# Reading a nanobody interface with L-dopachrome isomerase

The target, L-dopachrome isomerase from Acrobeloides nanus: MPFVVLTTNIPDNKLPSDLNQSITQFLAGLFNKPAPDFSVIVDAGKRFTIGGTSEPAVMLVIKSIGNYNETANIKYAKEISEFVQKNVGVGNDRCVIHFFPFETSEVSRFGTTIQEYRKNKK

The starting nanobody: QVQLQESGGGLVQAGGSLRLSCAASGRTEDIYSMGWFRQAPGTEREFVAAIYDIDDATYYADSVKGRFTISIDKAKNTVYLQMNSLKPEDTAVYYCAAQVFEGDRDIETYWGQGTQVTVSS

Co-folded model of the target and the binder:
Amino acid sequence: MPFVVLTTNIPDNKLPSDLNQSITQFLAGLFNKPAPDFSVIVDAGKRFTIGGTSEPAVMLVIKSIGNYNETANIKYAKEISEFVQKNVGVGNDRCVIHFFPFETSEVSRFGTTIQEYRKNKK
Amino acid sequence: QVQLQESGGGLVQAGGSLRLSCAASGRTEDIYSMGWFRQAPGTEREFVAAIYDIDDATYYADSVKGRFTISIDKAKNTVYLQMNSLKPEDTAVYYCAAQVFEGDRDIETYWGQGTQVTVSS
Repeated sequence: MPFVVLTTNIPDNKLPSDLNQSITQFLAGLFNKPAPDFSVIVDAGKRFTIGGTSEPAVMLVIKSIGNYNETANIKYAKEISEFVQKNVGVGNDRCVIHFFPFETSEVSRFGTTIQEYRKNKK
Repeated sequence: QVQLQESGGGLVQAGGSLRLSCAASGRTEDIYSMGWFRQAPGTEREFVAAIYDIDDATYYADSVKGRFTISIDKAKNTVYLQMNSLKPEDTAVYYCAAQVFEGDRDIETYWGQGTQVTVSS
């Protein structure tokens, strides 16, 4: 159930056309979650500054259940920043990542919360 | 705690078939999904297939769709991966994975030890 928003000031037509799929495949491996769990938005062409400048920049908001902690996030920051450099061409000094840990009561799928699904599967 | 034990790997010629099994034990009533990942030497681990507990929905990576089939025997808590029309590119260690509820608020992933699949040309 990871939800990913990549926001950038880079125009959509200058991003890889398969970026949503490549983000999904990369994060599925990194987070150890099946690819169908992922929802990905690439929000391109935005009025966006980091450090007060309009040079190319990326912000990622990644909401997920169960994989965030102090140690894991260090690894995620490094590997996600490297993925962004390679696939989007934005360096780590202009790539900001927000890790949002969610609980099963805070995520809905199939018309119910993940927590309520668990309680009812017996 | 959920424990996963894979079996069924081996050596096969291209065009052949194998069936992988993954038996789950422990808190199997807490399983949300089961599936398969694979990793070839020098590559990142990649998603292969998954089956979800809620409706037995199945999902496949594009590279295996139409050739591989995931299924489950719930009485045995065992998931299977039927691999047909195997290619040398399918050579990898195959890992069973399970997403498991941890208490009311969390989900964790558990892994098997892996089973080697080698497809010769």

The site combines the target's Met1, its Asn32 to Asp37 stretch, loop residues including Ile65, Gly66, Glu103 and Phe110, and helical residues including Thr104, Ile114, Tyr117 and Arg118. All structures and binding outcomes here are computed, not measured. Numbering is sequential along each chain, with no antibody scheme. Every mutation is in the binder, and each variant is built on and compared with the running best.

## Contacts across the three CDRs

Here's what isoleucine 31 to tyrosine, tyrosine 59 to leucine and aspartate 106 to tyrosine do: they sharply lower predicted affinity. The original residues hydrogen-bond to target Lys121, pack against target Pro36 and bond to the target's Gly66 backbone, respectively. No reliable pose emerges, so the cause stays open.

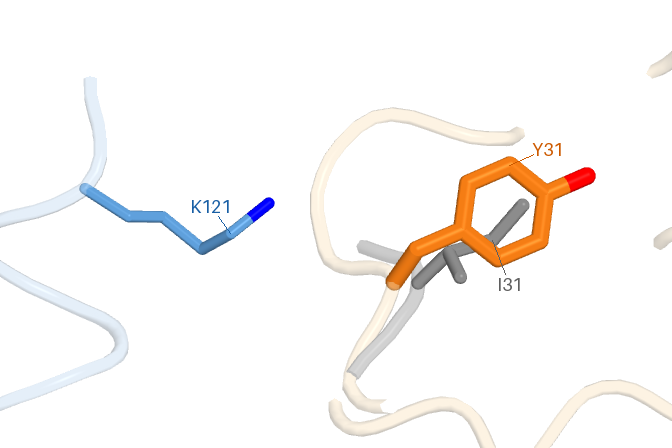
Isoleucine 31 to tyrosine near target Lys121, overlaid on the earlier pose, with the old side chain gray, the new one orange and target residues blue. In every panel, a dashed line is a polar contact in that particular model; the text counts only contacts that most of the models share.

Next come isoleucine 54 to leucine, phenylalanine 101 to tyrosine and arginine 105 to threonine. Predicted call: much weaker binding. Binder Ile54 and Phe101 originally flank target Tyr117, while binder Arg105 pairs with target Glu103. Threonine cannot supply that charge, though the new pose is too uncertain to assign blame.

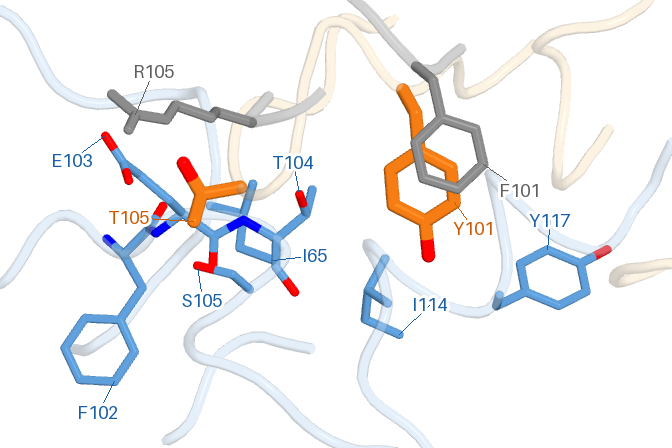
Arginine 105 to threonine and phenylalanine 101 to tyrosine, overlaid on the earlier pose near target Glu103, Thr104, Ile114 and Tyr117.

Flag on aspartate 30 to alanine with isoleucine 107 to tyrosine: a predicted affinity loss. Alanine cannot keep the salt bridge to target Arg118, and tyrosine may be too bulky where isoleucine meets target Ile65 and Thr104. Without a dependable pose, both are guesses.

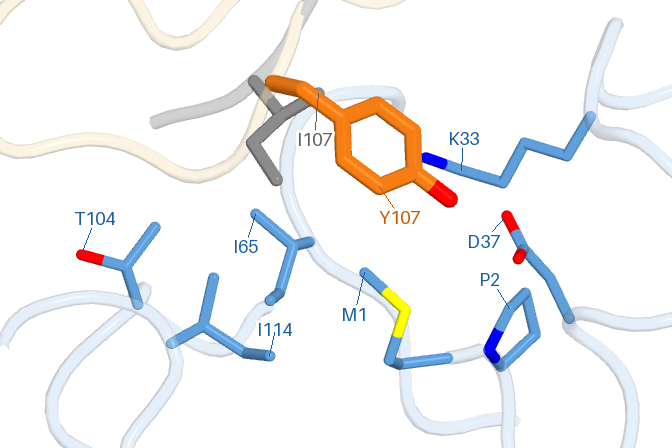
Isoleucine 107 to tyrosine, overlaid on the earlier pose near target Ile65 and Thr104.

## Around the target's Thr104 and Arg118

The model says tyrosine 59 to serine with aspartate 104 to asparagine leaves the interface about as strong. Serine only grazes target Pro36. Asparagine gives up the salt bridge to target Arg118 but hydrogen-bonds to target Thr104 and Gln115, which may compensate. Neither mutation is kept.

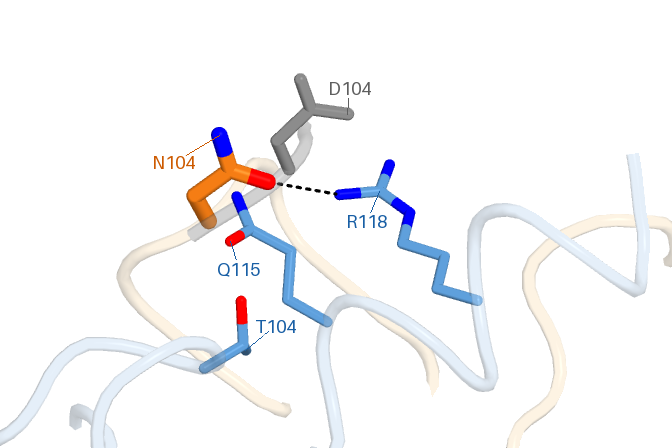
Aspartate 104 to asparagine beside target Thr104, Gln115 and Arg118.

Carrying glycine 103 to asparagine and aspartate 104 to asparagine, the complex appears more stable in the prediction. Binder Asn103 loses glycine's backbone bond to target Arg118 and makes little contact. Binder Asn104 trades its salt bridge for a hydrogen bond to that arginine and pairs backbones with target Thr104, while binder Arg105 shifts its backbone bond to target Gly66. The loop may simply sit better. This becomes the running best.

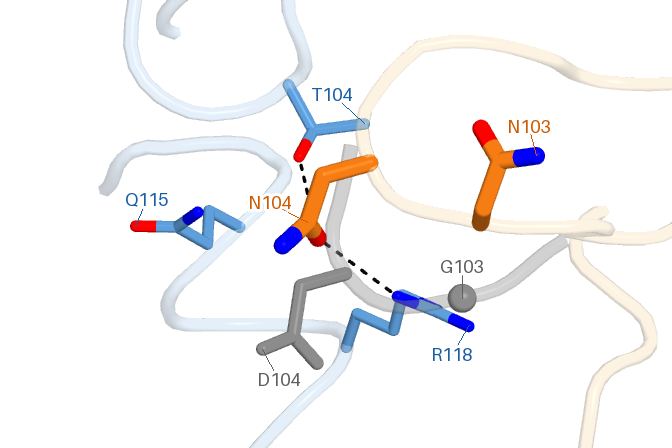
Glycine 103 to asparagine and aspartate 104 to asparagine beside target Thr104, Gln115 and Arg118.

## The face around the target's Ile114 and Tyr117

Here's what tyrosine 32 to tryptophan, glutamine 99 to glutamate and phenylalanine 101 to isoleucine do: they raise predicted affinity. Tryptophan adds target Phe110 and Ile114 to tyrosine's contacts with target Met1 and Tyr117, plausibly burying more nonpolar surface. Isoleucine touches fewer residues than phenylalanine, but still packs against target Ile114 and Arg118 and gains a backbone bond to the latter. Glutamate gains a salt bridge to target Lys33, though a hydrogen bond to target Asp37 becomes a close like-charge pairing. All three carry forward, with credit unresolved.

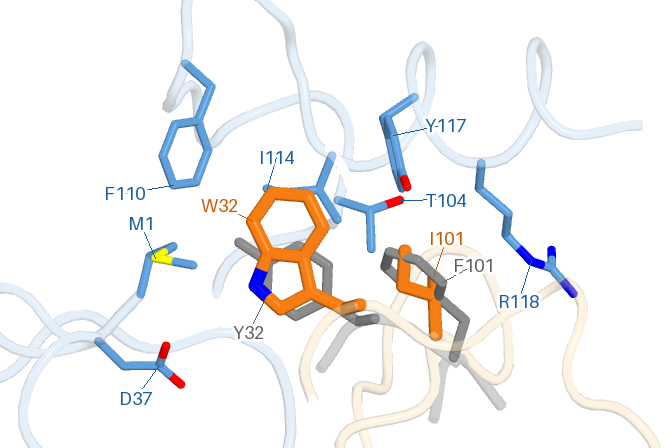
Tyrosine 32 to tryptophan and phenylalanine 101 to isoleucine among target Met1, Phe110, Ile114, Tyr117 and Arg118.

Now take aspartate 53 to leucine with asparagine 104 to aspartate. Predicted call: enhanced binding. Leucine only brushes target Tyr117, giving up a hydrogen bond to it and a salt bridge to target Lys121. Position 104 keeps the same bonds. Binder Ile31 and Ile101 gain contacts with target Tyr117, and binder Ile54 loses its backbone bond there. These exchanges don't clearly explain the gain, but this is the new running best.

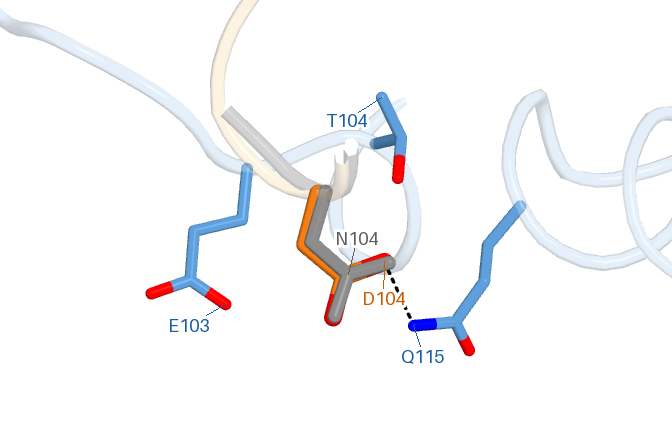
Asparagine 104 to aspartate beside target Glu103, Thr104 and Gln115.

Flag on isoleucine 101 to alanine, glutamate 102 to asparagine and arginine 105 to leucine: a large predicted affinity loss. Alanine no longer reaches target Ile114 or Tyr117. Leucine loses the salt bridge to target Glu103 and the backbone bond to target Gly66, while asparagine keeps the backbone bond to target Arg118. Lost packing and lost charge pairing probably both matter.

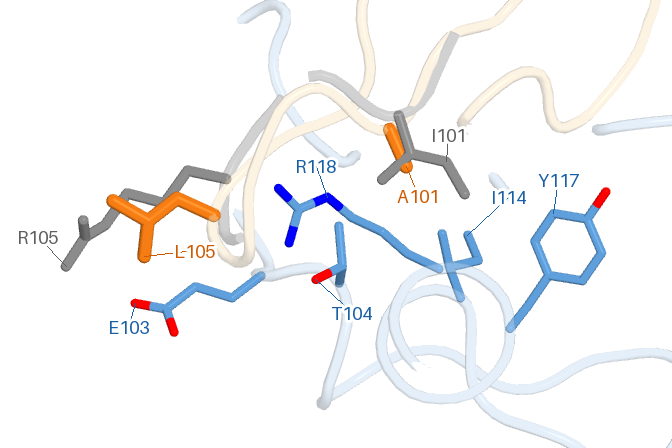
Arginine 105 to leucine and isoleucine 101 to alanine near target Glu103, Ile114, Tyr117 and Arg118.

The model says serine 33 to tryptophan with isoleucine 101 to tryptophan greatly weakens the interface. Binder Trp33 packs against target Pro34, which serine hardly reaches, and binder Trp101 exchanges target Tyr117 for Thr104. The pose shifts and binder Trp32 loses target Met1 and Phe110, suggesting the added bulk displaces useful packing.

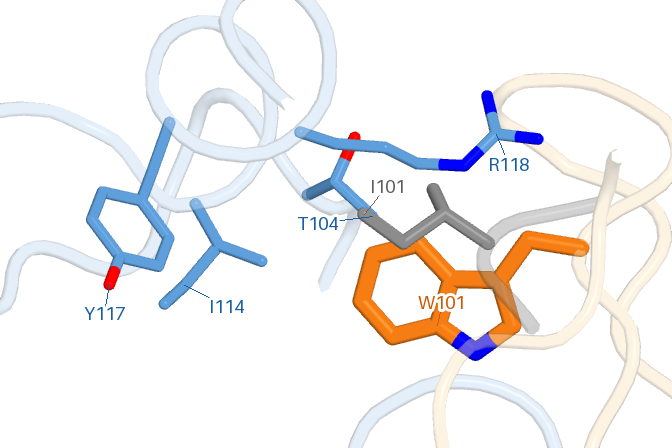
Isoleucine 101 to tryptophan among target Thr104, Ile114, Tyr117 and Arg118.

Carrying glutamate 99 to glutamine, isoleucine 101 to valine and asparagine 103 to serine, the modelled complex appears less stable. Glutamine restores the hydrogen bond to target Asp37, and serine, like asparagine, makes little contact. The shorter valine misses target Tyr117, and binder Arg105 loses its bond to target Gly66, which may outweigh the relieved repulsion.

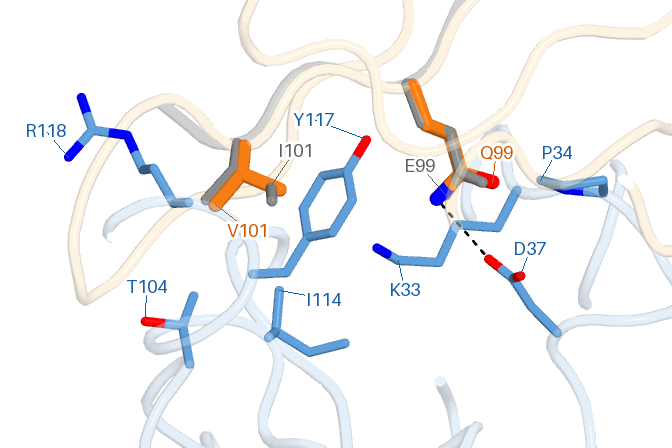
Isoleucine 101 to valine and glutamate 99 to glutamine near target Pro34, Asp37, Ile114 and Tyr117.

## CDR2 and the neighbouring loops

Here's what isoleucine 54 to leucine and tyrosine 59 to phenylalanine do: they lower predicted affinity. Leucine still packs against target Phe110 and Tyr117, and phenylalanine against target Pro36. The missing hydroxyl costs a hydrogen bond to target Arg109, a plausible cause, although leucine's different branching could contribute.

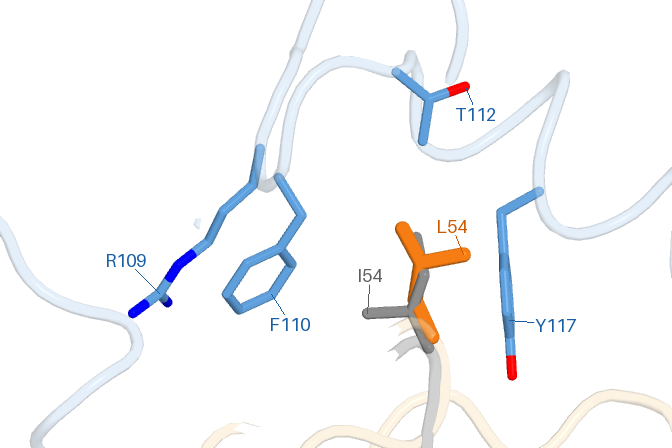
Isoleucine 54 to leucine beside target Phe110 and Tyr117.

Consider isoleucine 54 to asparagine with isoleucine 101 to glutamine. Predicted call: greatly reduced binding. Both put polar amides where isoleucines cover the target's Phe110, Ile114 and Tyr117. Burying amides there is probably costly, but there is no trustworthy pose to check.

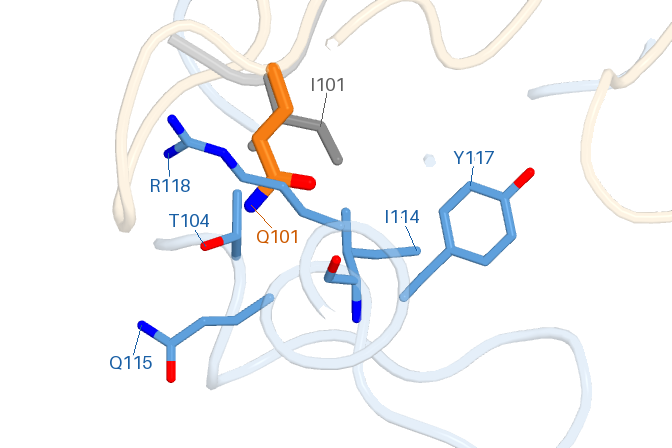
Isoleucine 101 to glutamine near target Ile114, Tyr117 and Arg118.

Flag on tryptophan 32 to tyrosine, aspartate 55 to phenylalanine and arginine 105 to tyrosine: a steep predicted affinity loss. The first two positions normally touch target Phe110, and the third pairs with target Glu103. Removing that positive charge is one suspect, but the model cannot place this variant reliably.

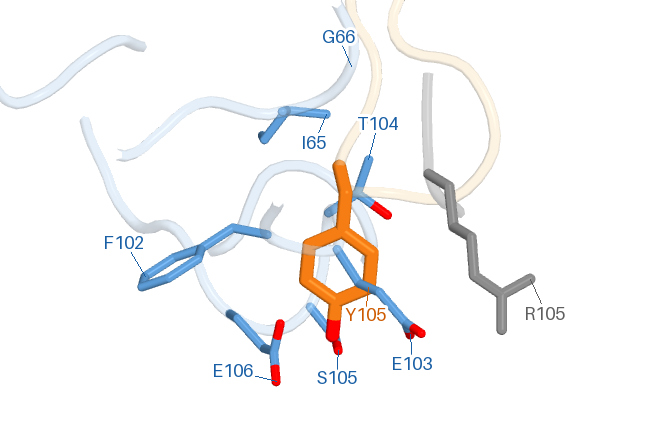
Arginine 105 to tyrosine, overlaid on the earlier pose near target Gly66, Glu103 and Thr104.

## The polar rim and adjoining packing

The model says aspartate 104 to glutamine with threonine 109 to histidine severely weakens the interface. The longer glutamine keeps its backbone bonds to target Thr104 but loses the hydrogen bond to target Gln115. Histidine retains the bond to the target's Asn32 backbone and adds packing there and on target Lys33. These modest changes don't explain so large a drop.

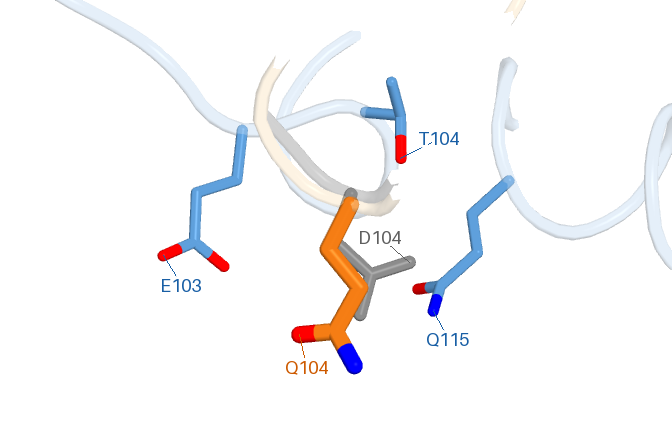
Aspartate 104 to glutamine beside target Thr104 and Gln115.

Carrying aspartate 30 to glycine and tyrosine 59 to tryptophan, the predicted complex appears less stable. Glycine forfeits the salt bridge to target Arg118, and binder Glu102 loses its backbone bond there too. Tryptophan still covers target Pro36 but drops the bond to target Arg109. Loosening either arginine could account for the loss.

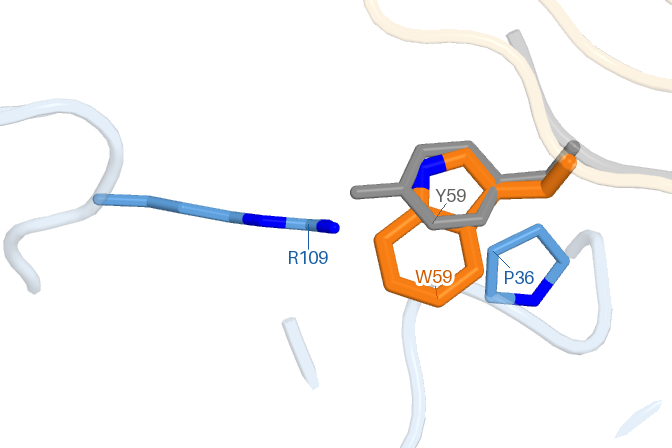
Tyrosine 59 to tryptophan beside target Pro36 and Arg109.

Here's what isoleucine 101 to phenylalanine and isoleucine 107 to glutamate do: they lower predicted affinity. Phenylalanine gains target Ile65 and Thr104 but leaves target Tyr117. Glutamate swaps packing on target Ile65 for a salt bridge to target Lys33, and target Arg118 changes salt-bridge partner from binder Asp30 to Asp104. The new charge pairs apparently don't repay what is lost.

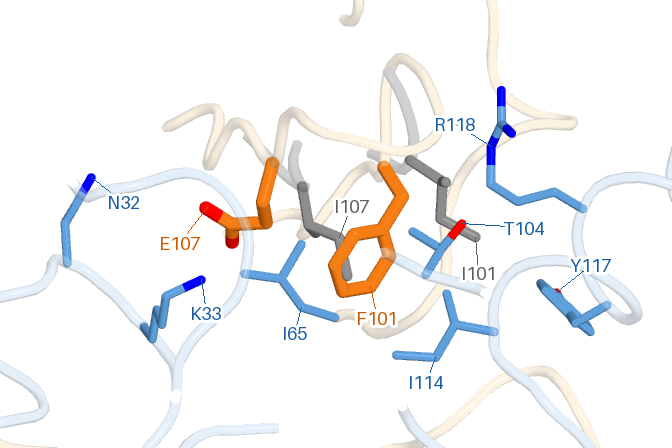
Isoleucine 101 to phenylalanine and isoleucine 107 to glutamate near target Lys33, Ile65, Thr104 and Tyr117.

Take tryptophan 32 to tyrosine, isoleucine 54 to phenylalanine and asparagine 103 to glycine. Predicted call: far weaker binding. Tyrosine touches the same residues as tryptophan, phenylalanine adds target Asn120 and a backbone bond to target Tyr117, and glycine bonds to target Arg118. Binder Ile101 loses its hold on that arginine, but the contacts explain the size of the drop poorly.

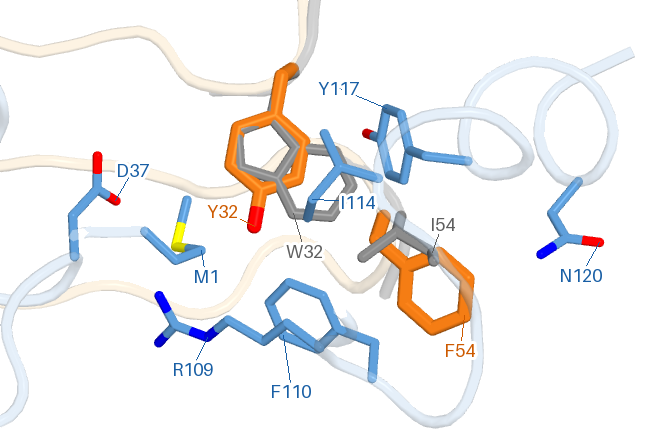
Tryptophan 32 to tyrosine and isoleucine 54 to phenylalanine near target Met1, Phe110, Tyr117 and Asn120.

## What this target wants

The overall best design differs from the start by Trp32, Leu53, Glu99, Ile101 and Asn103. It has a confidently modelled interface and is predicted to bind far better.

Its sequence: QVQLQESGGGLVQAGGSLRLSCAASGRTEDIWSMGWFRQAPGTEREFVAAIYLIDDATYYADSVKGRFTISIDKAKNTVYLQMNSLKPEDTAVYYCAAEVIENDRDIETYWGQGTQVTVSS

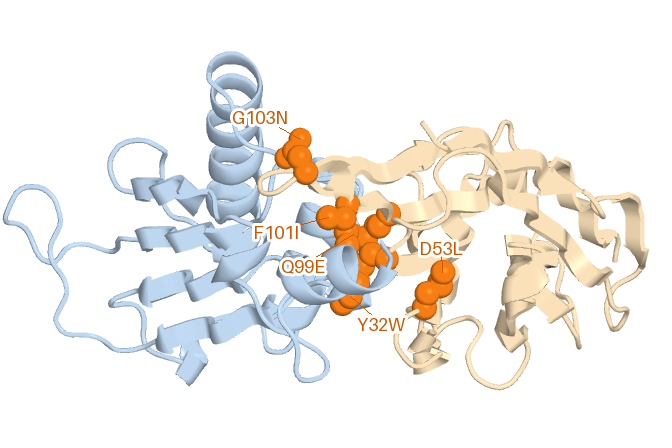
The final complex, with the target pale blue, the binder pale orange and side chains that differ from the start as orange spheres.

Because mutations come in groups, individual preferences are inferences. The predictions favor nonpolar cover over the target's Met1, Phe110, Ile114 and Tyr117: a broad tryptophan at binder position 32 and branched isoleucines at 54 and 101. Binder Phe37 and Phe47 cover the target's Pro34 to Pro36 stretch, and binder Ile107 meets target Ile65.

Around that core, they favor binder Arg105 against target Glu103, binder Asp30 against target Arg118, and binder Tyr52 and Tyr59 hydrogen-bonding to target Asp37 and Arg109. Binder position 104 suits a short polar side chain, aspartate or asparagine, that reaches target Gln115 while its backbone pairs with target Thr104.

The predictions argue against polar residues at binder positions 54 and 101 together, tryptophans at both 33 and 101, shrinking 101, or removing the charge at 105. Extra contacts alone are a poor guide, since several variants gain them and still lose predicted affinity.